The binder covers a surface of a nuclease from Pseudomonadota that is made mostly of strands, together with some neighboring loops. The target sequence may represent only one domain of the enzyme, and the binder is a helical miniprotein of 64 residues.

Target sequence: MLAQGRVVGVSDGDTLTVLGSNKRNYKIRLQGIDAPETKQAHGQKCKEMLMTRAVNLTADVEAYKLDRYGRVVAKITVEGNDVALEQIKAGCGWHYSAYAKEQSANDQAAYAAAEKQARKSKRGLWRDKEPQAPWDFRKQQP

Starting binder sequence: MSERERKVQEFARKLRAKVAELAREFSLEDVEQFVEMMMSLTTNEPEIRVYREVLEEVRRALRQ

Backbone model:
């Protein structure tokens, strides 16, 4: 199911907000990525990078599920670029396999390859020797 | 039936299947929000009409 909306905000490195024709804002969780939390190392930088890729631009939205909090999960494309894939390429997220199972096979392969290359090239968060995964960071928070 | 009508009916079938799938795990309020959002982000007029029909079905279920 394909749709379009203007990106009006970013909450963190894997969550953005689009404006609907009904003048309402919708938070959308990017498919297949788990980015550092904003209070986590690299979190603010990765948020700002997503802002640069998407804010004030039109996003193509391919929504196909809800997360456990009832938030929409989608593939977001801006100017022909899959923004979650670009975040992973830049070292701004993990290709988290639990989130990946509902992706297309092509997207799963592309995201996995992008993470591998970002690790090899020491991009973004991969510059840290033992970067903390966001799911481990969240377990330390109340 | 025309190819255009076939595409619209296939879209409607897929949307209703997705709504049924979501309704098994999520509240009807969450499903209503999903359908409303997708309708508001869609520019294809035949698809907008299908979203509107499905949204009405979800809203009717909420009122029961």

All structures and effects described here are computed, and none comes from a binding measurement. Each mutant is built from the best design so far, called the working design, and is compared with it. Changes are always made in the binder.

## Mutant 1: positions 26 and 40

Phenylalanine 26 changes to tryptophan and serine 40 to tyrosine. Phe26, in a loop, rests on the target's Leu66 and Asp67. Ser40, in the second helix, lies against the target's Gly20 and Asn22 and forms backbone hydrogen bonds with its Ser21. Predicted affinity decreases sharply, and no reliable binding mode emerges. Both side chains grow, so crowding at either site is plausible.

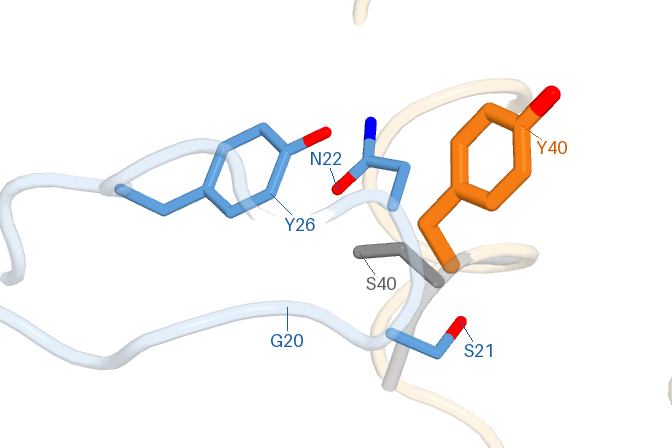
Serine 40 to tyrosine near the target's Gly20, Ser21, Asn22 and Tyr26, with the old side chain gray, the new one orange and target residues blue. These views use one predicted model apiece and draw its polar contacts as dashes; the text counts only contacts that most of the models share.

## Mutant 2: position 40

Serine 40, beside the target's Gly20, Ser21 and Asn22, changes to methionine. The calculation strongly disfavors this mutant and cannot place it with confidence. With the surrounding binder residues as they are, a longer side chain may hinder the close approach of the two backbones.

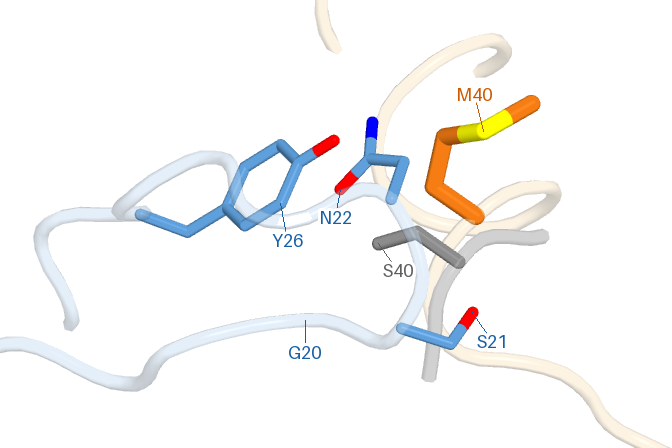
Serine 40 to methionine, with the target's Gly20, Ser21, Asn22 and Tyr26.

## Mutant 3: positions 18 and 38

Lysine 18 changes to tyrosine and methionine 38 to leucine. Lys18, in the first helix, hydrogen-bonds to the backbone of the target's Tyr64, while Met38, in the second, touches its Met1 and Ala63. The modelled interface deteriorates severely, leaving no dependable arrangement. Replacing a flexible amine with a ring is the more drastic change and may forfeit the hydrogen bond, but this pair cannot separate the causes.

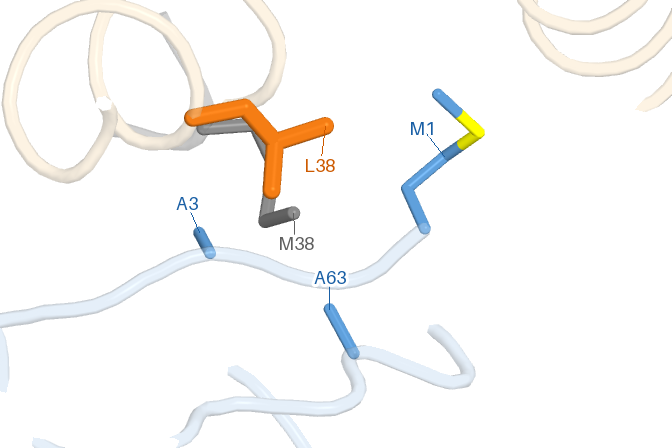
Methionine 38 to leucine, with the target's Met1, Ala3 and Ala63.

## Mutant 4: positions 26 and 36

Phenylalanine 26, which lies on the target's Leu66 and Asp67, changes to valine. Glutamate 36, a second-helix residue forming a salt bridge with the target's Arg24, changes to aspartate. The pair is predicted to weaken binding. Asp36 keeps the salt bridge and hydrogen-bonds to the target's Tyr26, whereas Val26 only grazes Leu66. The lost ring packing is the likelier cause.

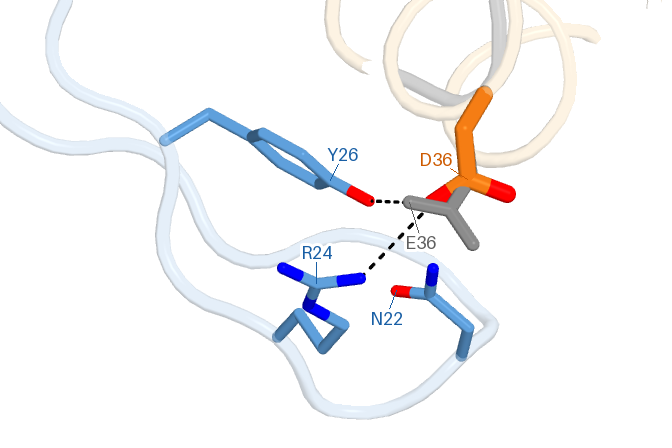
Glutamate 36 to aspartate, with the target's Asn22, Arg24 and Tyr26.

## Mutant 5: position 26

Phenylalanine 26, the loop residue over the target's Leu66 and Asp67, changes to histidine. Predicted affinity increases greatly, and this mutant becomes the working design. His26 still lies against Leu66 and now hydrogen-bonds to its backbone, although the binder's Met38 loses its packing against Ala63. Histidine probably suits this site because its compact ring can both cover a leucine and engage an exposed peptide group.

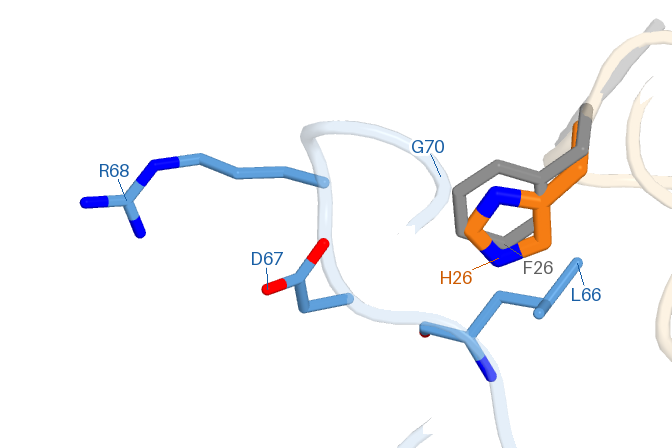
Phenylalanine 26 to histidine, with the target's Leu66, Asp67, Arg68 and Gly70.

## Mutant 6: positions 34, 36 and 44

Phenylalanine 34 changes to valine, glutamate 36 to glutamine and asparagine 44 to methionine. Phe34, in the second helix, covers the target's Ala63, Leu66 and Val72. Glu36 pairs with Arg24 and, in this design, hydrogen-bonds to Tyr26. Asn44, in a loop, has no lasting target contact. The calculation heavily disfavors the mutant and finds no trustworthy complex. Losing both a large hydrophobic anchor and a complementary charge could explain this.

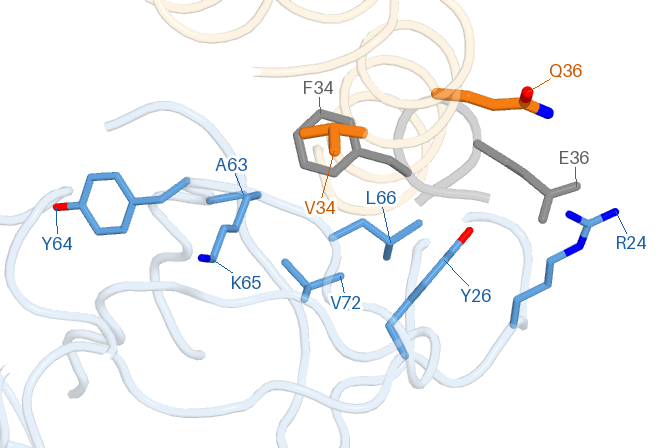
Phenylalanine 34 to valine and glutamate 36 to glutamine, with the target's Arg24, Tyr26, Ala63 to Leu66, and Val72.

## Mutant 7: positions 30 and 36

Aspartate 30, a second-helix residue that brushes the target's Leu66 and Gly70, changes to glutamate. Glutamate 36, the partner of its Arg24 and Tyr26, changes to arginine. Binding is predicted to weaken greatly. Glu30 settles against Gly70, while Arg36 puts a positive charge next to Arg24. Repulsion in place of a salt bridge is the likely problem, though Glu30 may contribute.

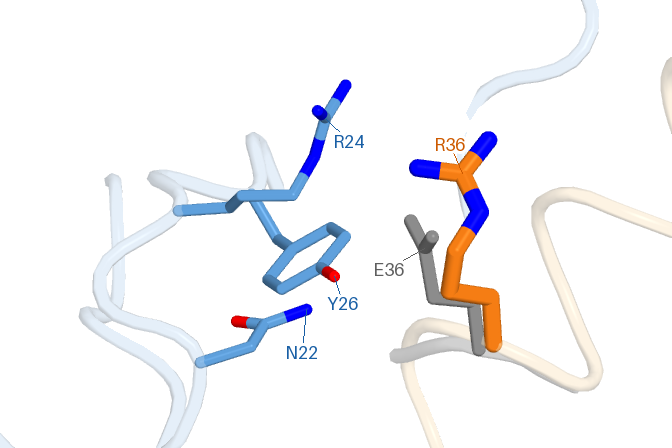
Glutamate 36 to arginine, with the target's Asn22, Arg24 and Tyr26.

## Mutant 8: positions 22 and 37

Leucine 22 changes to phenylalanine and methionine 37 to valine. Leu22, in the first helix, leans on the target's Lys65, and Met37, in the second, reaches its Tyr26, Ile28 and Val72. Predicted affinity decreases steeply, and the binder's placement becomes uncertain. Valine may be too short for this hydrophobic patch and is less suited to a helix, while Phe22 could also fit poorly.

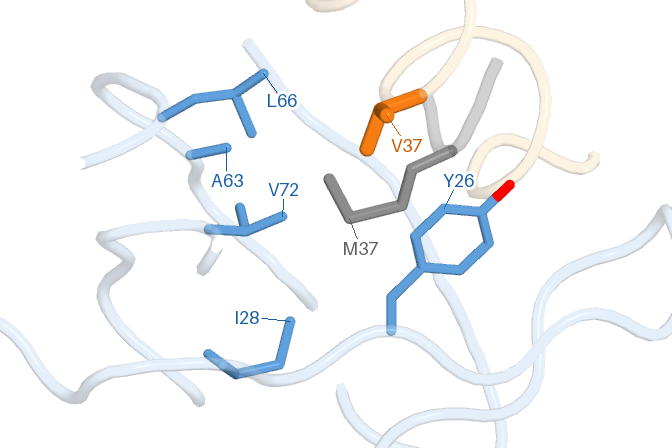
Methionine 37 to valine, with the target's Tyr26, Ile28, Ala63, Leu66 and Val72.

## Mutant 9: position 38

Methionine 38, now only in light contact with the target's Ala3 and Ala63, changes to leucine. Predicted affinity is essentially unchanged, and the working design stays as it is. Leu38 just skims Ala63, so one marginal hydrophobic contact replaces another. This tolerance points to Tyr18 as the trouble in mutant 3, although the background differs.

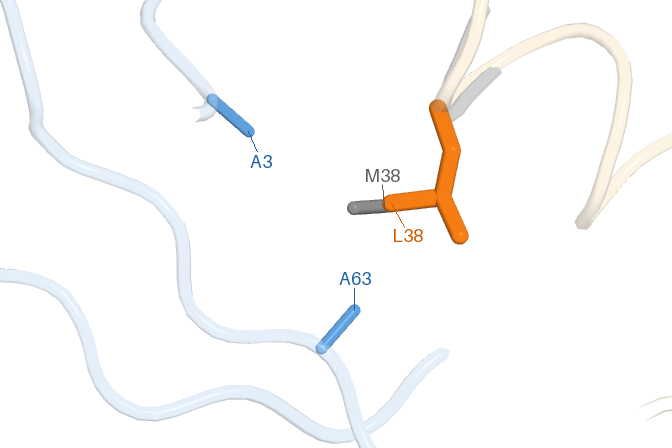
Methionine 38 to leucine, with the target's Ala3 and Ala63.

## Mutant 10: position 41

Leucine 41 changes to glycine. This second-helix leucine nestles among the target's Ala3, Gln4, Val18 and Val61, and its backbone hydrogen-bonds to that of Gln4. The modelled interface deteriorates markedly. Gly41 keeps the hydrogen bond but none of the packing, and the binder's Met38 gains contact with Leu2, Ala3 and Ala63. That apparently fails to compensate for leaving Val18 and Val61 uncovered.

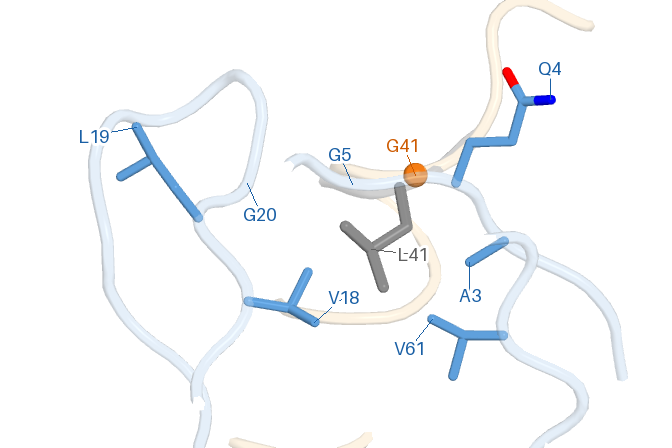
Leucine 41 to glycine, with the target's Ala3, Gln4, Gly5, Val18, Leu19, Gly20 and Val61.

## Mutant 11: positions 36 and 40

Glutamate 36, paired with the target's Arg24, changes to arginine, and serine 40, against its Gly20 to Asn22 segment, changes to glycine. The calculation disfavors the pair by a wide margin. Arg36 again faces a like charge. Gly40 keeps the bond between its backbone and that of Ser21 but loses serine's other contacts, and the binder's Leu41 trades contact with Gln4 for Tyr26. Both repulsion and lost packing may matter.

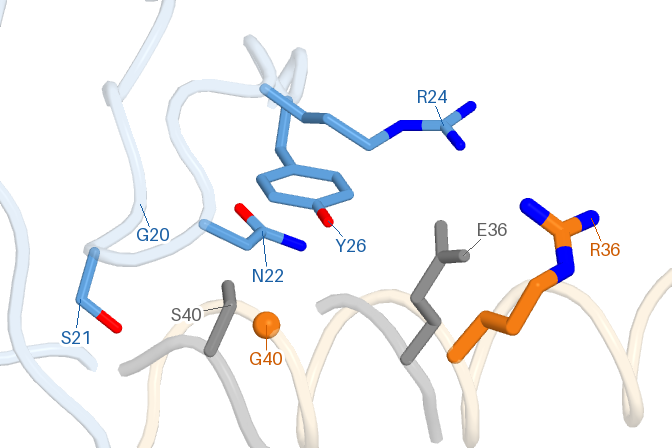
Serine 40 to glycine and glutamate 36 to arginine, with the target's Gly20, Ser21, Asn22, Arg24 and Tyr26.

## Mutant 12: position 44

Asparagine 44, a loop residue without a persistent target contact, changes to glycine. The modelled interface is about as good as before, and the change is not kept. Gly44 makes no stable contact either, suggesting that this position contributes little.

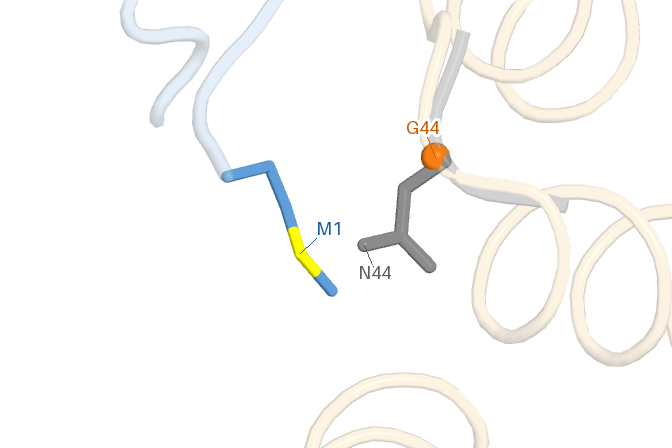
Asparagine 44 to glycine, with the target's Met1.

## Mutant 13: positions 33 and 38

Glutamine 33 changes to threonine and methionine 38 to leucine, both in the second helix. Gln33 grazes the target's Tyr26, and Met38 its Ala3 and Ala63. The pair is predicted to strengthen binding, and both changes enter the working design. Thr33 now sits against Tyr26, and Leu38 against Met1. Since Leu38 alone was neutral, the gain probably depends on Thr33, whose short, branched side chain may fit the ring better, possibly with help from Leu38.

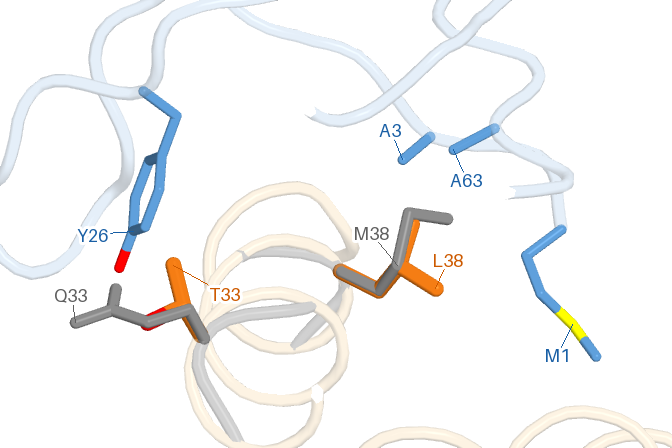
Methionine 38 to leucine and glutamine 33 to threonine, with the target's Met1, Ala3, Tyr26 and Ala63.

## Mutant 14: positions 37, 40 and 41

Methionine 37 changes to phenylalanine, serine 40 to tyrosine and leucine 41 to glycine. Met37 touches the target's Tyr26, Ile28 and Val72, Ser40 its Gly20 to Asn22 segment, and Leu41 its Ala3, Gln4, Val18 and Val61. The modelled interface improves, and all three changes are carried forward.

Phe37 keeps methionine's partners and extends to Ala3, Val18 and Val61, which Leu41 previously covered. Gly41 retains the backbone bond to Gln4, and Tyr40 keeps the bonds to Ser21 while resting on Asn22. Elsewhere, the binder's His26 gains packing against Asp67 and its Lys18 loses packing against Tyr64. Gly41 alone was strongly disfavored, as was an earlier mutant containing Tyr40, so the changes probably cooperate. The ring of Phe37 appears to fill the space that glycine vacates, and this repacking may also accommodate Tyr40.

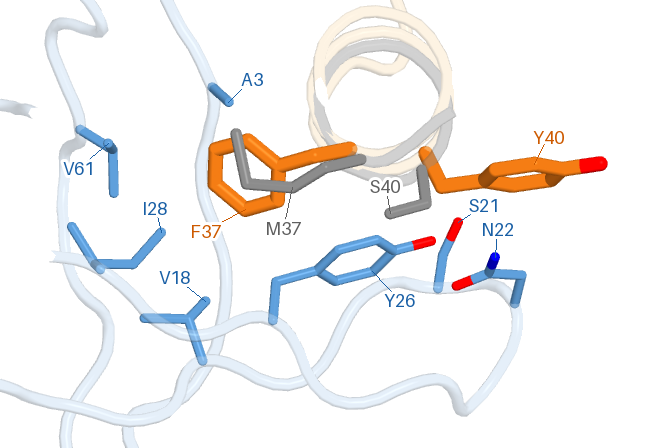
Methionine 37 to phenylalanine and serine 40 to tyrosine, with the target's Ala3, Val18, Ser21, Asn22, Tyr26, Ile28 and Val61.

## Mutant 15: positions 11, 36 and 37

Phenylalanine 11 and glutamate 36 each change to methionine, and phenylalanine 37 to tyrosine. Phe11, in the first helix, contacts the target's Met1, Glu36 engages Arg24 and Tyr26, and Phe37 fills the hydrophobic patch around Val18 and Ile28. Predicted affinity decreases drastically, with no credible bound geometry. Removing the salt bridge and pushing a hydroxyl into a nonpolar site could each be costly, as could losing the ring at 11.

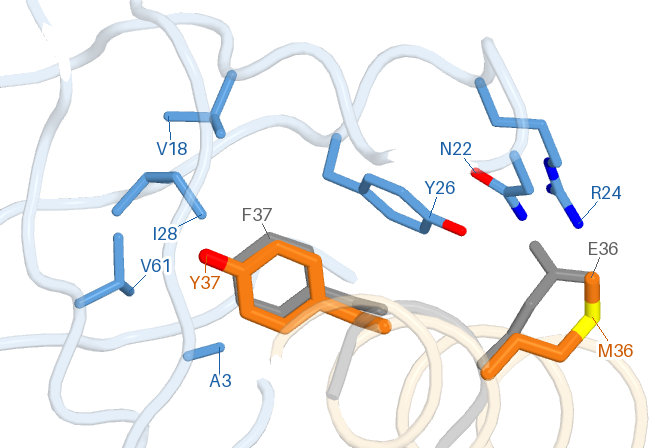
Phenylalanine 37 to tyrosine and glutamate 36 to methionine, with the target's Ala3, Val18, Asn22, Arg24, Tyr26, Ile28 and Val61.

## Mutant 16: positions 22 and 30

Leucine 22, against the target's Lys65 and Leu66, changes to histidine, and aspartate 30, against its Gly70, changes to glutamate. This pair is predicted to weaken binding substantially. His22 keeps leucine's contacts and adds a hydrogen bond to the Leu66 backbone, while Glu30 only brushes Leu66, Tyr69 and Gly70. The binder's Phe34, Glu36 and Phe37 lose packing against Ala63, Tyr26 and Val18, respectively. The second helix may be displaced enough to outweigh the new bond.

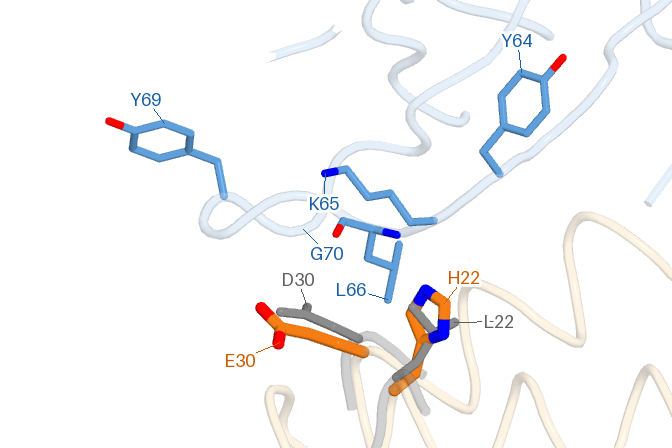
Leucine 22 to histidine and aspartate 30 to glutamate, with the target's Tyr64, Lys65, Leu66, Tyr69 and Gly70.

## Mutant 17: position 39

Methionine 39, a second-helix residue with no sustained target contact, changes to phenylalanine. The calculation has no clear preference, so Met39 remains. Phe39 also stays off the target, and shifts elsewhere seem to balance. The binder's Lys18, Phe34 and Thr43 gain contact with Met1, Tyr64 and Gln4, respectively, while Phe37 loses Val72 and Tyr40 loses its bond to the Ser21 backbone.

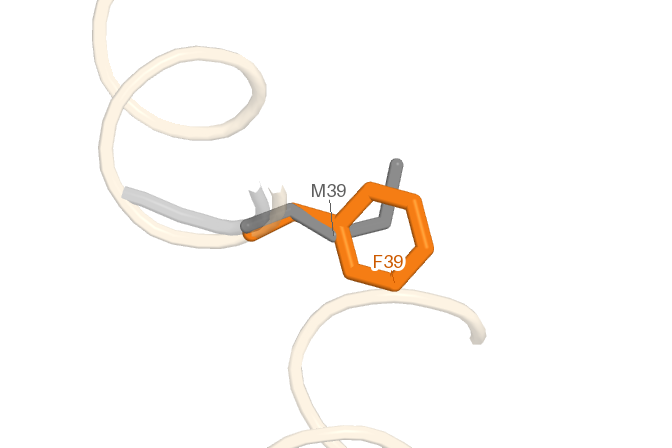
Methionine 39 to phenylalanine, with no target residue near enough to be drawn.

## The resulting design

Mutant 14 is the best design overall, carrying His26, Thr33, Phe37, Leu38, Tyr40 and Gly41. Its interface is modelled with confidence, and the calculation favors it strongly over the starting binder.

Final binder sequence: MSERERKVQEFARKLRAKVAELAREHSLEDVETFVEFLMYGTTNEPEIRVYREVLEEVRRALRQ

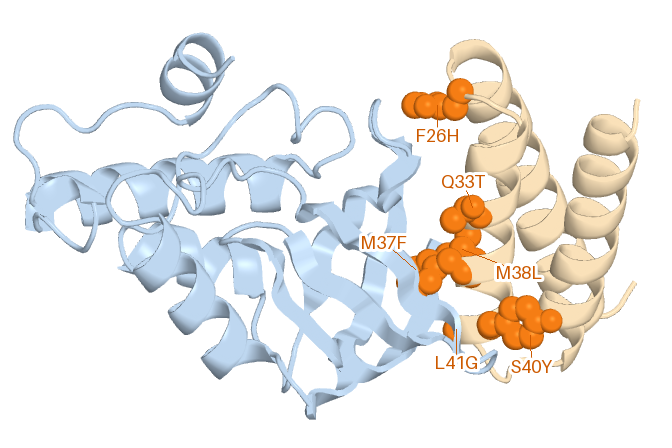
The whole final complex, with the target pale blue, the binder pale orange and side chains that differ from the start as orange spheres.

## What the predictions favor

The binder's second helix carries most of the modelled interface. The predictions favor large nonpolar side chains over the target's strands, with Phe34 covering Ala63, Leu66 and Val72. The patch formed by Ala3, Val18 and Val61 needs filling, either by Leu41 or by Phe37 accompanied by Gly41. Backbone hydrogen bonds from positions 40 and 41 to the target's Ser21 and Gln4 hold the end of this helix.

Around this center, the calculation favors an acid at binder position 36 opposite Arg24, threonine at 33 against the target's Tyr26, and histidine at 26, where a hydrogen-bonding ring meets Leu66. The first helix supplies Phe11 and Leu15 against Met1, Lys18 to the Tyr64 backbone, and Leu22 against Lys65 and Leu66. Position 38 accepts methionine or leucine, and positions 39 and 44 appear to matter little.

The predictions argue against removing or reversing the charge at 36, shrinking 34 or 37, and placing valine or tryptophan at 26. They also discourage tyrosine at 18 or 37, rings at 22 and glutamate at 30. All of these were tested only alongside other changes, so individual blame is uncertain. Glycine at 41 and a bulky residue at 40 are favored only in combination with phenylalanine at 37, which suggests choosing these three positions together.